The target was a DUF7674 domain-containing protein from Paenibacillaceae, possibly represented here by a single domain. The site was largely helical and combined hydrophobic patches with polar and charged side chains.

Target sequence: MDYEELINYLLIQFPSLKEEYLENEHMHGLPHCVYETILVPEIEVWCKTKNDNNLVKLSDFLEELLLSDDSKIKEVVNVSVLEPIVLGSKDIIPYLSRHLHEVSQQELDYWQKRYSINDN

The starting binder was a 117-residue nanobody: DVQLVESGGGVVQPGGSLRLSCVASGYSISLSMMGWYRQAPGKEREKVAHITVGGRTDYADSAKGRFTISRDESKNTVYLQMNSLRPEDTAAYYCRALDLENDRAYWGQGTLVTVSS

A model of the two together, with the target as the first chain:
């Protein structure tokens, strides 16, 4: 999968996001904007409603993207998913972390440390 | 190149008010989702307020009812009006833009707010 497929891949994995995507024409073709404004709010909902099916799919999805050789793909996950969660959705992090795989958790830990003074 | 510059920070007594400004250059804020974040000494950086391209606003619980985010597209500026300030509002305040034109996020360098008698 390449960078140009990030939006299509997201919508194939999570078809429930398609209606919101289609309603926001300004974001078409802009994976950073789409992941931050459409996917991240749904991650919050899934954590707060304990939608483990979607969280298992999400964890596999994020890990696959973070294992990509393409730094642009990894940047979308880091800057447009993980960083916004750390800055705006801290309350879901304990529940989300129960589902994350190793690389995703390492990157989430990096962002938590970056915006904290407590460098254990 | 895109640049965000915050201003309006300073020292104010508890119960006072400040208005922060974030002036954007290199792009139009009409195509951005804008937010204010803060980091107090000894604490994690946290979201304070957010305004969408369509003008919908959202606030952290700590800011709700006291702070108001707004924008003036003619000045390419986003504001944070902070009322009823408390010592716990003391922090560096940062502006962030998610720019739809460049599909990128940008940060300002911050402005310091101190609430102390």
């Amino acid at each position: 999968m390449d960078y140009e497929e990030l939006i299509n891949y997201l919508l194939i994995q999570f078809p429930s996001l398609k209606e919101e995507y289609l309603e926001n024409e300004h974001m078409h073709g802009l994976p950073h904007c789409v992941y931050e404004t459409i996917l991240v709010p749904e991650i919050e909902v899934w954590c707060k409603t304990k939608n483990d099916n979607n969280l298992v799919k999400l964890s596999d999805f994020l890990e696959e993207l973070l294992l990509s050789d393409d730094s642009k793909i990894k940047e979308v996950v880091n800057v447009s998913v993980l960083e916004p969660i750390v800055l705006g959705s801290k309350d879901i992090i304990p529940y989300l972390s129960r589902h994350l795989h190793e690389v995703s958790q390492q990157e989430l830990d990096y962002w938590q440390k970056r915006y904290s003074i407590n460098d254990n | 190149d895109v640049q965000l510059v915050e201003s309006g920070g300073g020292v104010v007594q508890p119960g006072g008010s400040l208005r922060l400004s974030c002036v954007a250059s290199g792009y139009s804020i009409s195509l951005s989702m804008m937010g204010w974040y803060r980091q107090a000494p000894g604490k994690e950086r946290e979201k304070v307020a957010h305004i969408t391209v369509g003008g919908r606003t959202d606030y952290a619980d700590s800011a709700k009812g006291r702070f108001t985010i707004s924008r003036d597209e003619s000045k390419n500026t986003v504001y944070l009006q902070m009322n009823s300030l408390r010592p716990e509002d003391t922090a560096a305040y940062y502006c962030r833009a998610l720019d739809l034109e460049n599909d990128r996020a940008y940060w300002g360098q911050g402005t310091l707010v101190t609430v102390s008698s």

Residues were numbered sequentially along each chain, not by an antibody scheme. All structures and effects on binding were computed, and none was measured.

In the starting model, the binder's CDR3 lay against the target's stretch from His26 to Glu36, with Met33 of CDR1 on target Thr37. Framework residues met the target around Leu87, Lys90 and Tyr115. Each candidate was compared with the parent, the best design up to that point.

## Candidate 1: R104Y

R104Y was predicted to be tolerated, scoring level with the parent. Arg104 in CDR3 had no stable contact, whereas the tyrosine lay against target His32 and Glu75 and hydrogen-bonded to the latter. These added contacts brought no evident benefit, and the arginine was kept.

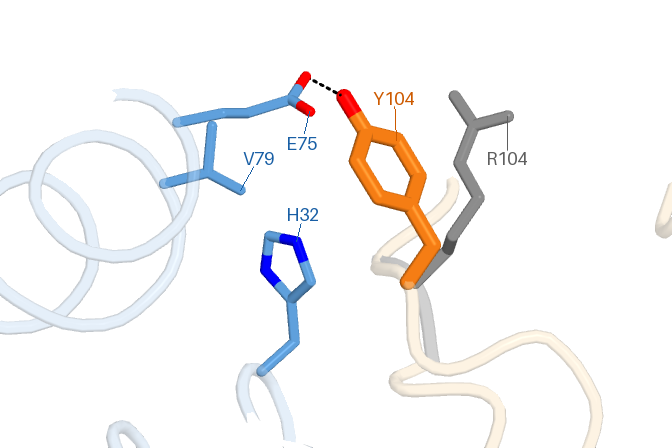
R104Y beside target His32, Glu75 and Val79, with the old side chain gray, the new one orange and the target's residues blue, as in all close-ups. Here and below, any dashes link polar atoms that lie close in one sampled model; some don't hold up in repeat predictions, and the text doesn't count them.

## Candidate 2: L98M

With L98M, the nanobody was predicted to bind worse. Leu98 in CDR3 had rested on target Cys33 and Glu36, and the variant could not be placed reliably. Methionine is also hydrophobic, so leucine's compact, branched shape may have mattered.

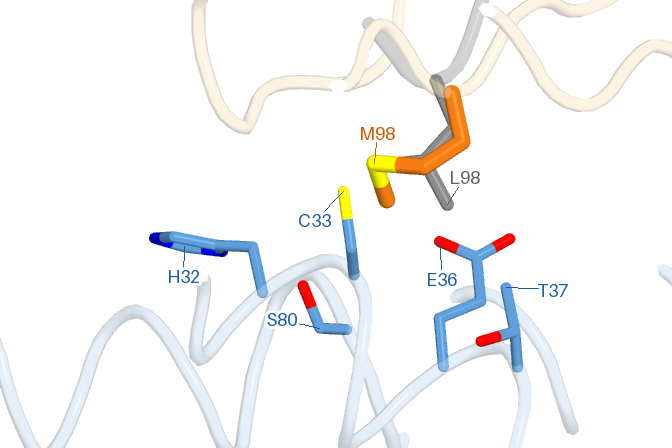
L98M near target His32, Cys33, Glu36 and Thr37.

## Candidate 3: R96Y, L100R, D103G

Together, R96Y, L100R and D103G scored far below the parent. In CDR3, Arg96 had formed a salt bridge with target Glu36, Leu100 had touched His26, Leu30 and Cys33, and Asp103 had hydrogen-bonded to the backbone of His32 and Cys33. No dependable pose emerged, and the loss could not be assigned to any one substitution.

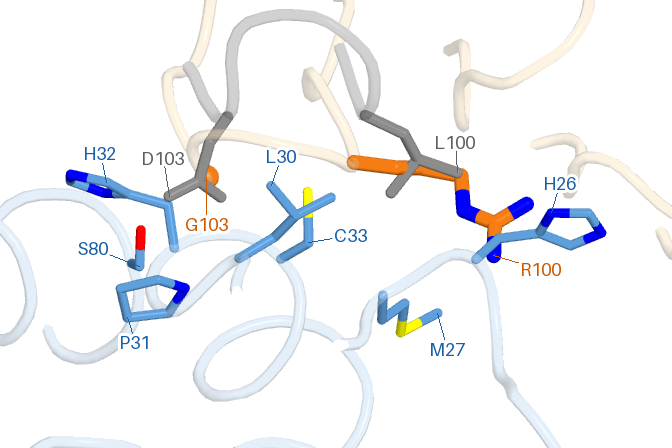
L100R and D103G overlaid on the parent's pose, near target His26, Leu30, His32 and Cys33.

## Candidate 4: M33Y, L98Y, D103I

The combination of M33Y, L98Y and D103I was predicted to be severely damaging. Bulky rings replaced the side chains touching target Thr37, Cys33 and Glu36, while isoleucine could not reproduce the aspartate's hydrogen bonds. Crowding or lost polar bonding could account for the uncertain placement.

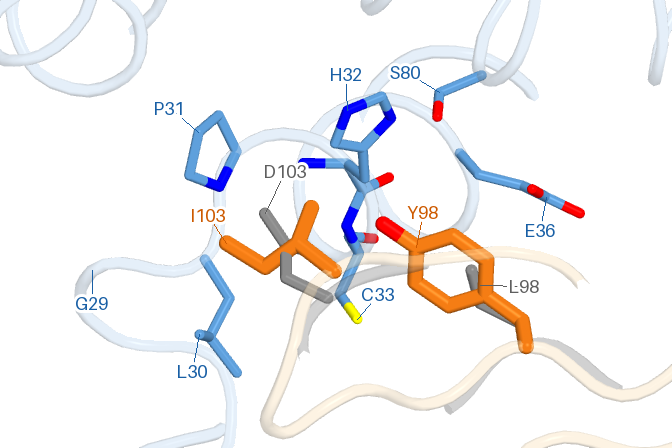
D103I and L98Y overlaid on the parent's pose, near target Leu30, His32, Cys33 and Glu36.

## Candidate 5: R96K

R96K was predicted to destabilize the complex greatly. Lysine preserved the positive charge that had paired with target Glu36, yet the binder had no well-defined position. The salt bridge probably depended on arginine's longer reach and flat guanidinium group, which can engage both carboxylate oxygens.

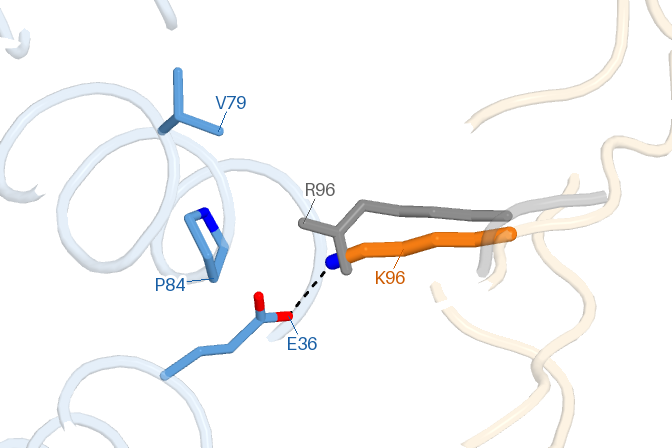
R96K near target Glu36, Val79 and Pro84.

## Candidate 6: L100F

The L100F variant was predicted to bind far better and became the parent. The leucine had touched target His26, Leu30 and Cys33; phenylalanine kept His26 and Cys33 but reached Met27 in place of Leu30. Its broad ring plausibly covered this mostly nonpolar patch more fully, lying well against histidine and sulfur-containing side chains.

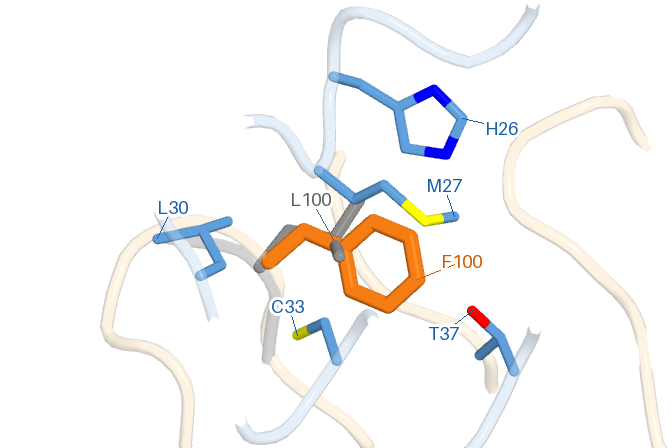
L100F among target His26, Met27, Leu30 and Cys33.

## Candidate 7: M33I, F100I, N102Y

M33I, F100I and N102Y jointly scored far below the new parent. They removed the ring from target His26, Met27 and Cys33, altered the contact with Thr37 and enlarged a CDR3 residue that had no lasting contact. Losing the ring was a plausible cause, though it was not isolated and no trustworthy pose was obtained.

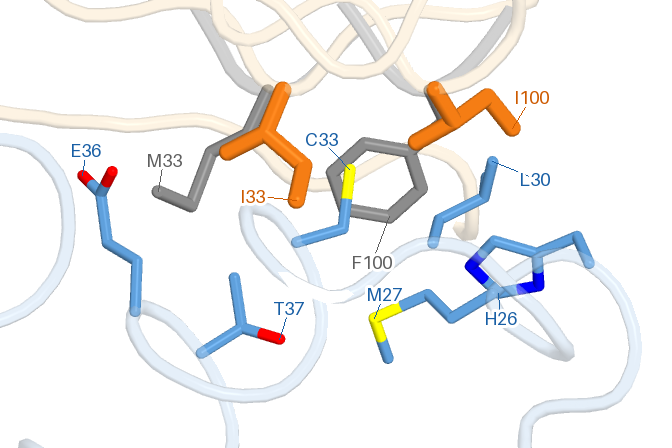
F100I and M33I near target His26, Met27, Cys33 and Thr37.

## Candidate 8: D103K

On its own, D103K was predicted to be highly damaging. Asp103 had nestled against target Leu30, Pro31 and His32, bonding to the backbone of His32 and Cys33 at the start of a helix. Backbone amides in such a place suit a short, negatively charged acceptor. Lysine is long, positive and a donor, which probably explained why the pose became unreliable.

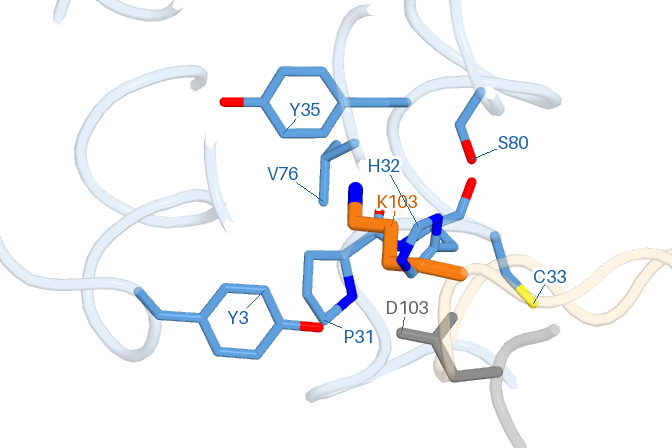
D103K overlaid on the parent's pose, near target Pro31, His32 and Cys33.

## Candidate 9: V53I, R96M, D103N

A candidate carrying V53I, R96M and D103N was predicted to bind much worse. Val53 in CDR2 had touched target His26 in this parent. The other substitutions neutralized the residues facing Glu36 and the helix backbone. Either lost charge may have contributed, but the new arrangement was too uncertain to interpret.

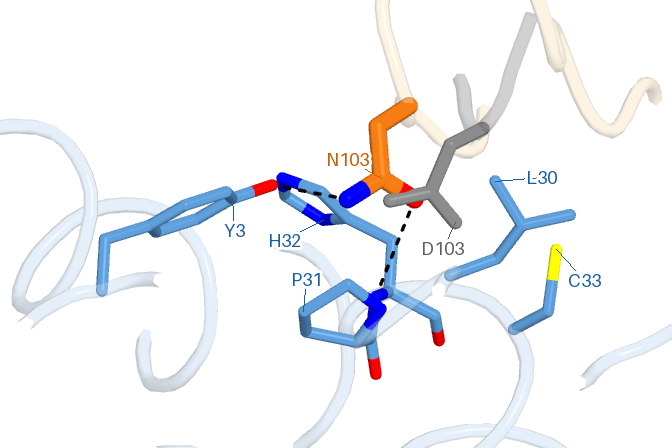
D103N near target Leu30, Pro31, His32 and Cys33.

## Candidate 10: M33E, L98Y, F100S

Combining M33E, L98Y and F100S was predicted to destabilize the complex severely. Nonpolar side chains on target Thr37, Cys33 and Met27 gave way to an acid, a bulky phenol and a small alcohol. The binder was not placed with confidence, perhaps because its hydrophobic fit had been disturbed in several places.

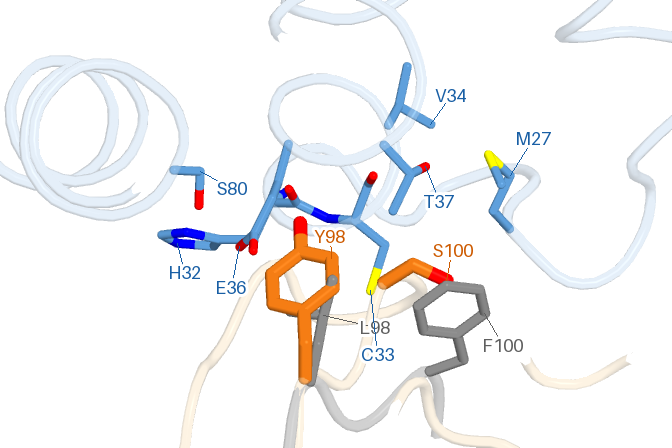
L98Y and F100S overlaid on the parent's pose, near target Met27, Cys33 and Glu36.

## Candidate 11: M33I, D99S, D103E

The score for M33I, D99S and D103E fell far below the parent's. Met33 had lain on target Thr37, and Asp99 in CDR3 had only grazed Cys33. Glutamate kept the charge at position 103, but its extra methylene may have displaced the carboxylate from the target backbone. The pose was doubtful, and the three effects could not be separated.

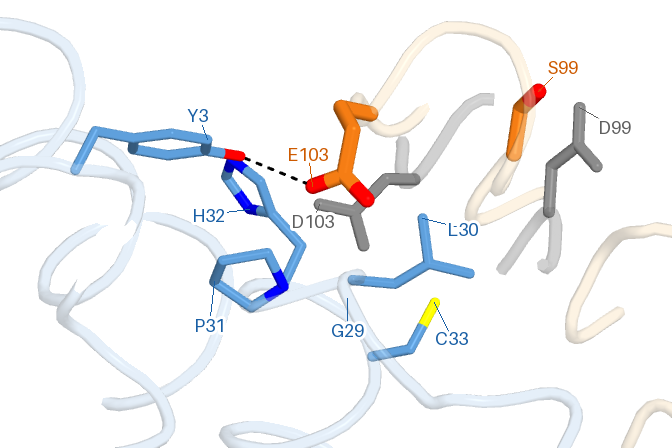
D103E and D99S near target Leu30, Pro31, His32 and Cys33.

## Candidate 12: R96K, L98G, D103N

Much worse binding was predicted for R96K, L98G and D103N together, which gave no reliable pose. R96K had already been damaging alone. Here the binder also lost the leucine side chain covering target Cys33 and Glu36, and the charge facing the helix backbone.

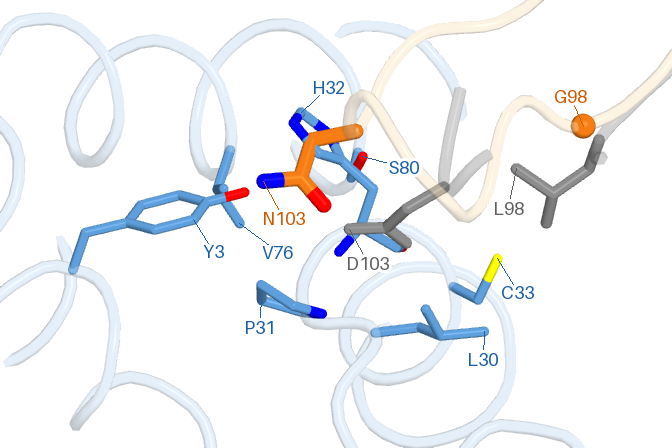
D103N and L98G overlaid on the parent's pose, near target Pro31, His32 and Cys33.

## Candidate 13: A105R

A105R scored far below the parent. Ala105 in CDR3 had made no persistent contact, and the arginine variant could not be positioned reliably, so the contacts did not explain the result.

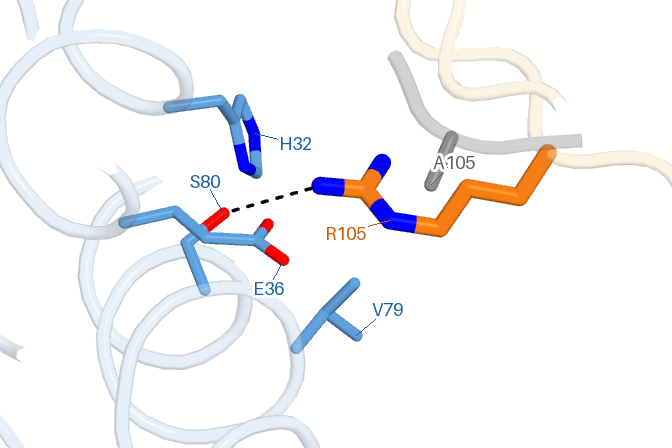
A105R near target His32, Glu36, Val79 and Ser80.

## Candidate 14: V53M, L98I, F100W

As a group, V53M, L98I and F100W were predicted to be strongly damaging. All stayed hydrophobic but changed the shapes presented to target His26, Met27, Cys33 and Glu36. With the pose uncertain, the result suggested only that hydrophobicity was not enough on this surface.

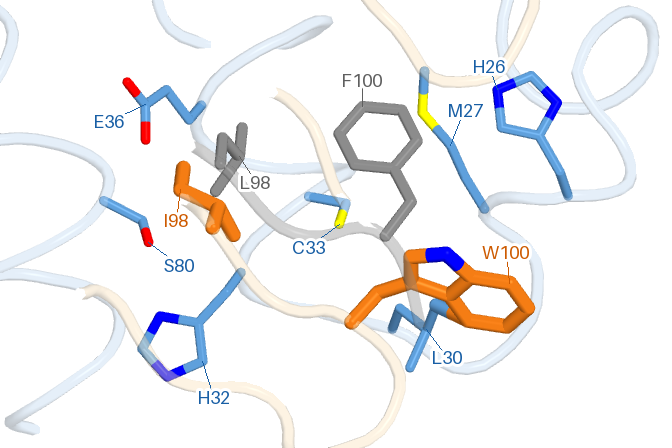
F100W and L98I near target His26, Met27, Cys33 and Glu36.

## Candidate 15: D99S

D99S was predicted to stabilize the complex greatly and was carried forward. Serine, like aspartate, only brushed target Cys33, so direct contacts did not account for the gain. Removing a negative charge near an acidic target, or altering the loop's conformation, may have helped. The loss in candidate 11 therefore probably involved its other substitutions.

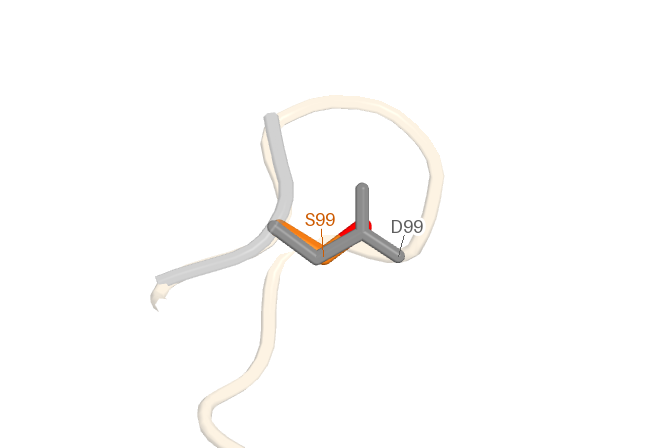
D99S, with no target residue close enough to be drawn.

## Candidate 16: M33T, R96K, D103I

With M33T, R96K and D103I, the design scored far below the parent and lacked a dependable pose. The residues meeting target Thr37, Glu36 and the backbone of His32 and Cys33 had all changed. Given candidate 5, the lysine alone might have sufficed.

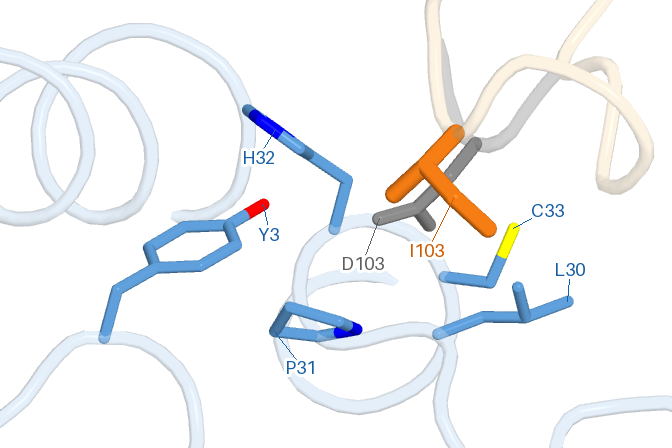
D103I overlaid on the parent's pose, near target Leu30, Pro31, His32 and Cys33.

## Candidate 17: R104Y

Introduced into the parent carrying Phe100 and Ser99, R104Y was predicted to bind worse. As before, tyrosine replaced an arginine with no stable contact, touched target His32 and Glu75, and hydrogen-bonded to Glu75. The same contacts had thus accompanied both a neutral result and a loss, and explained neither.

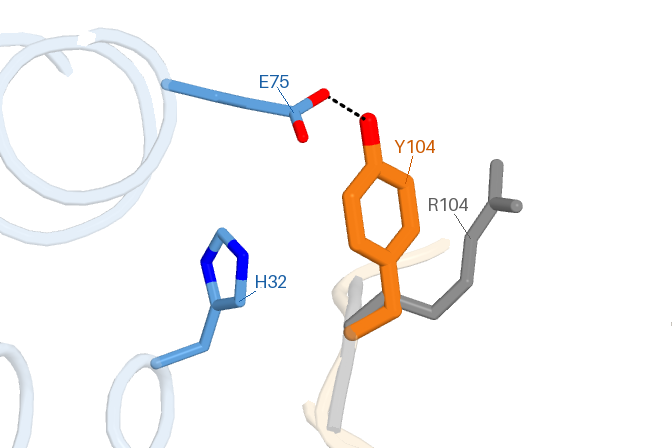
R104Y beside target His32 and Glu75.

## Candidate 18: R56K, N102T, A105R

R56K, N102T and A105R together were predicted to be advantageous and were retained. Arg56 in CDR2 had grazed target Glu20, whereas neither Lys56 nor Thr102 made a lasting contact. Arg105, unlike the alanine, lay on target Val79 and formed a salt bridge with Glu83, using both its aliphatic stem and its charged tip. This may have contributed, but A105R alone had been highly damaging in an earlier parent. Any benefit apparently depended on Ser99 or the accompanying substitutions.

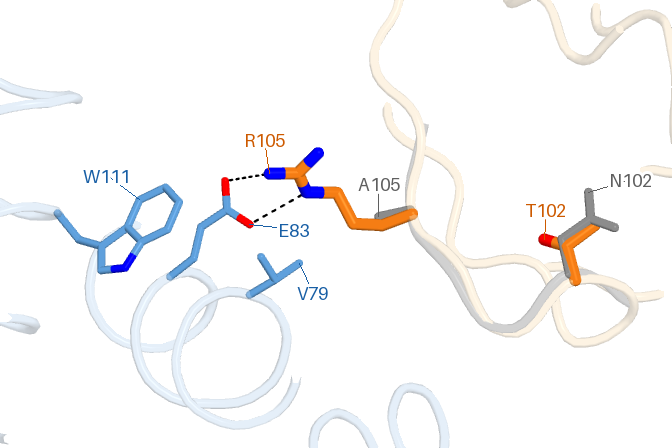
A105R and N102T near target Val79, Glu83 and Trp111.

## The final design and the target's preferences

Candidate 18 was the best design overall, carrying R56K, D99S, L100F, N102T and A105R. It was predicted to bind far better than the starting nanobody, with a confidently modelled interface.

Final sequence: DVQLVESGGGVVQPGGSLRLSCVASGYSISLSMMGWYRQAPGKEREKVAHITVGGKTDYADSAKGRFTISRDESKNTVYLQMNSLRPEDTAAYYCRALSFETDRRYWGQGTLVTVSS

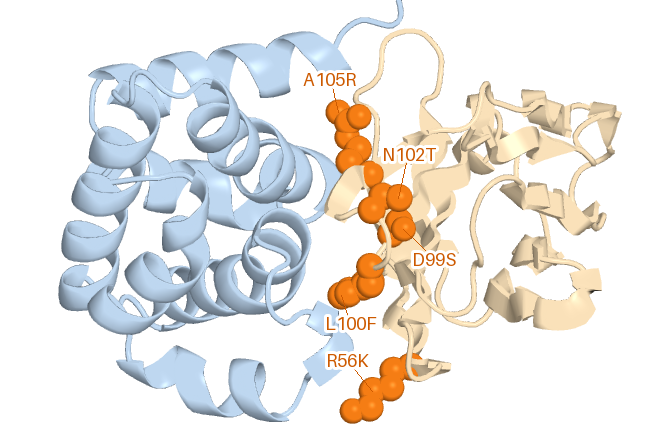
The final complex, with the target pale blue, the binder pale orange and the side chains that differ from the start as orange spheres.

The predictions favored a binder anchored through CDR3. They called for arginine at position 96 against target Glu36, leucine at 98 on Cys33 and Glu36, and aspartate at 103 against the backbone of His32 and Cys33. Phenylalanine was preferred at 100, where it finally covered target His26, Met27, Leu30 and Cys33. Small, neutral serine outperformed aspartate at 99, while arginine at 105 paired with target Glu83 only in the final combination.

Binder Met33 and Val53 supported this patch at target Thr37 and His26, although neither was varied alone. The framework supplied another patch, never varied, in which binder Tyr37, Arg45 and Trp107 gathered on target Leu87, and Gln39, Arg45 and Lys47 hydrogen-bonded to the target backbone.

The predictions argued against even conservative replacements such as R96K and L98M, against reversing the charge at 103, and against tyrosine at 104 despite its added contacts. Every candidate that replaced Arg96, Leu98 or Asp103 was predicted to bind worse.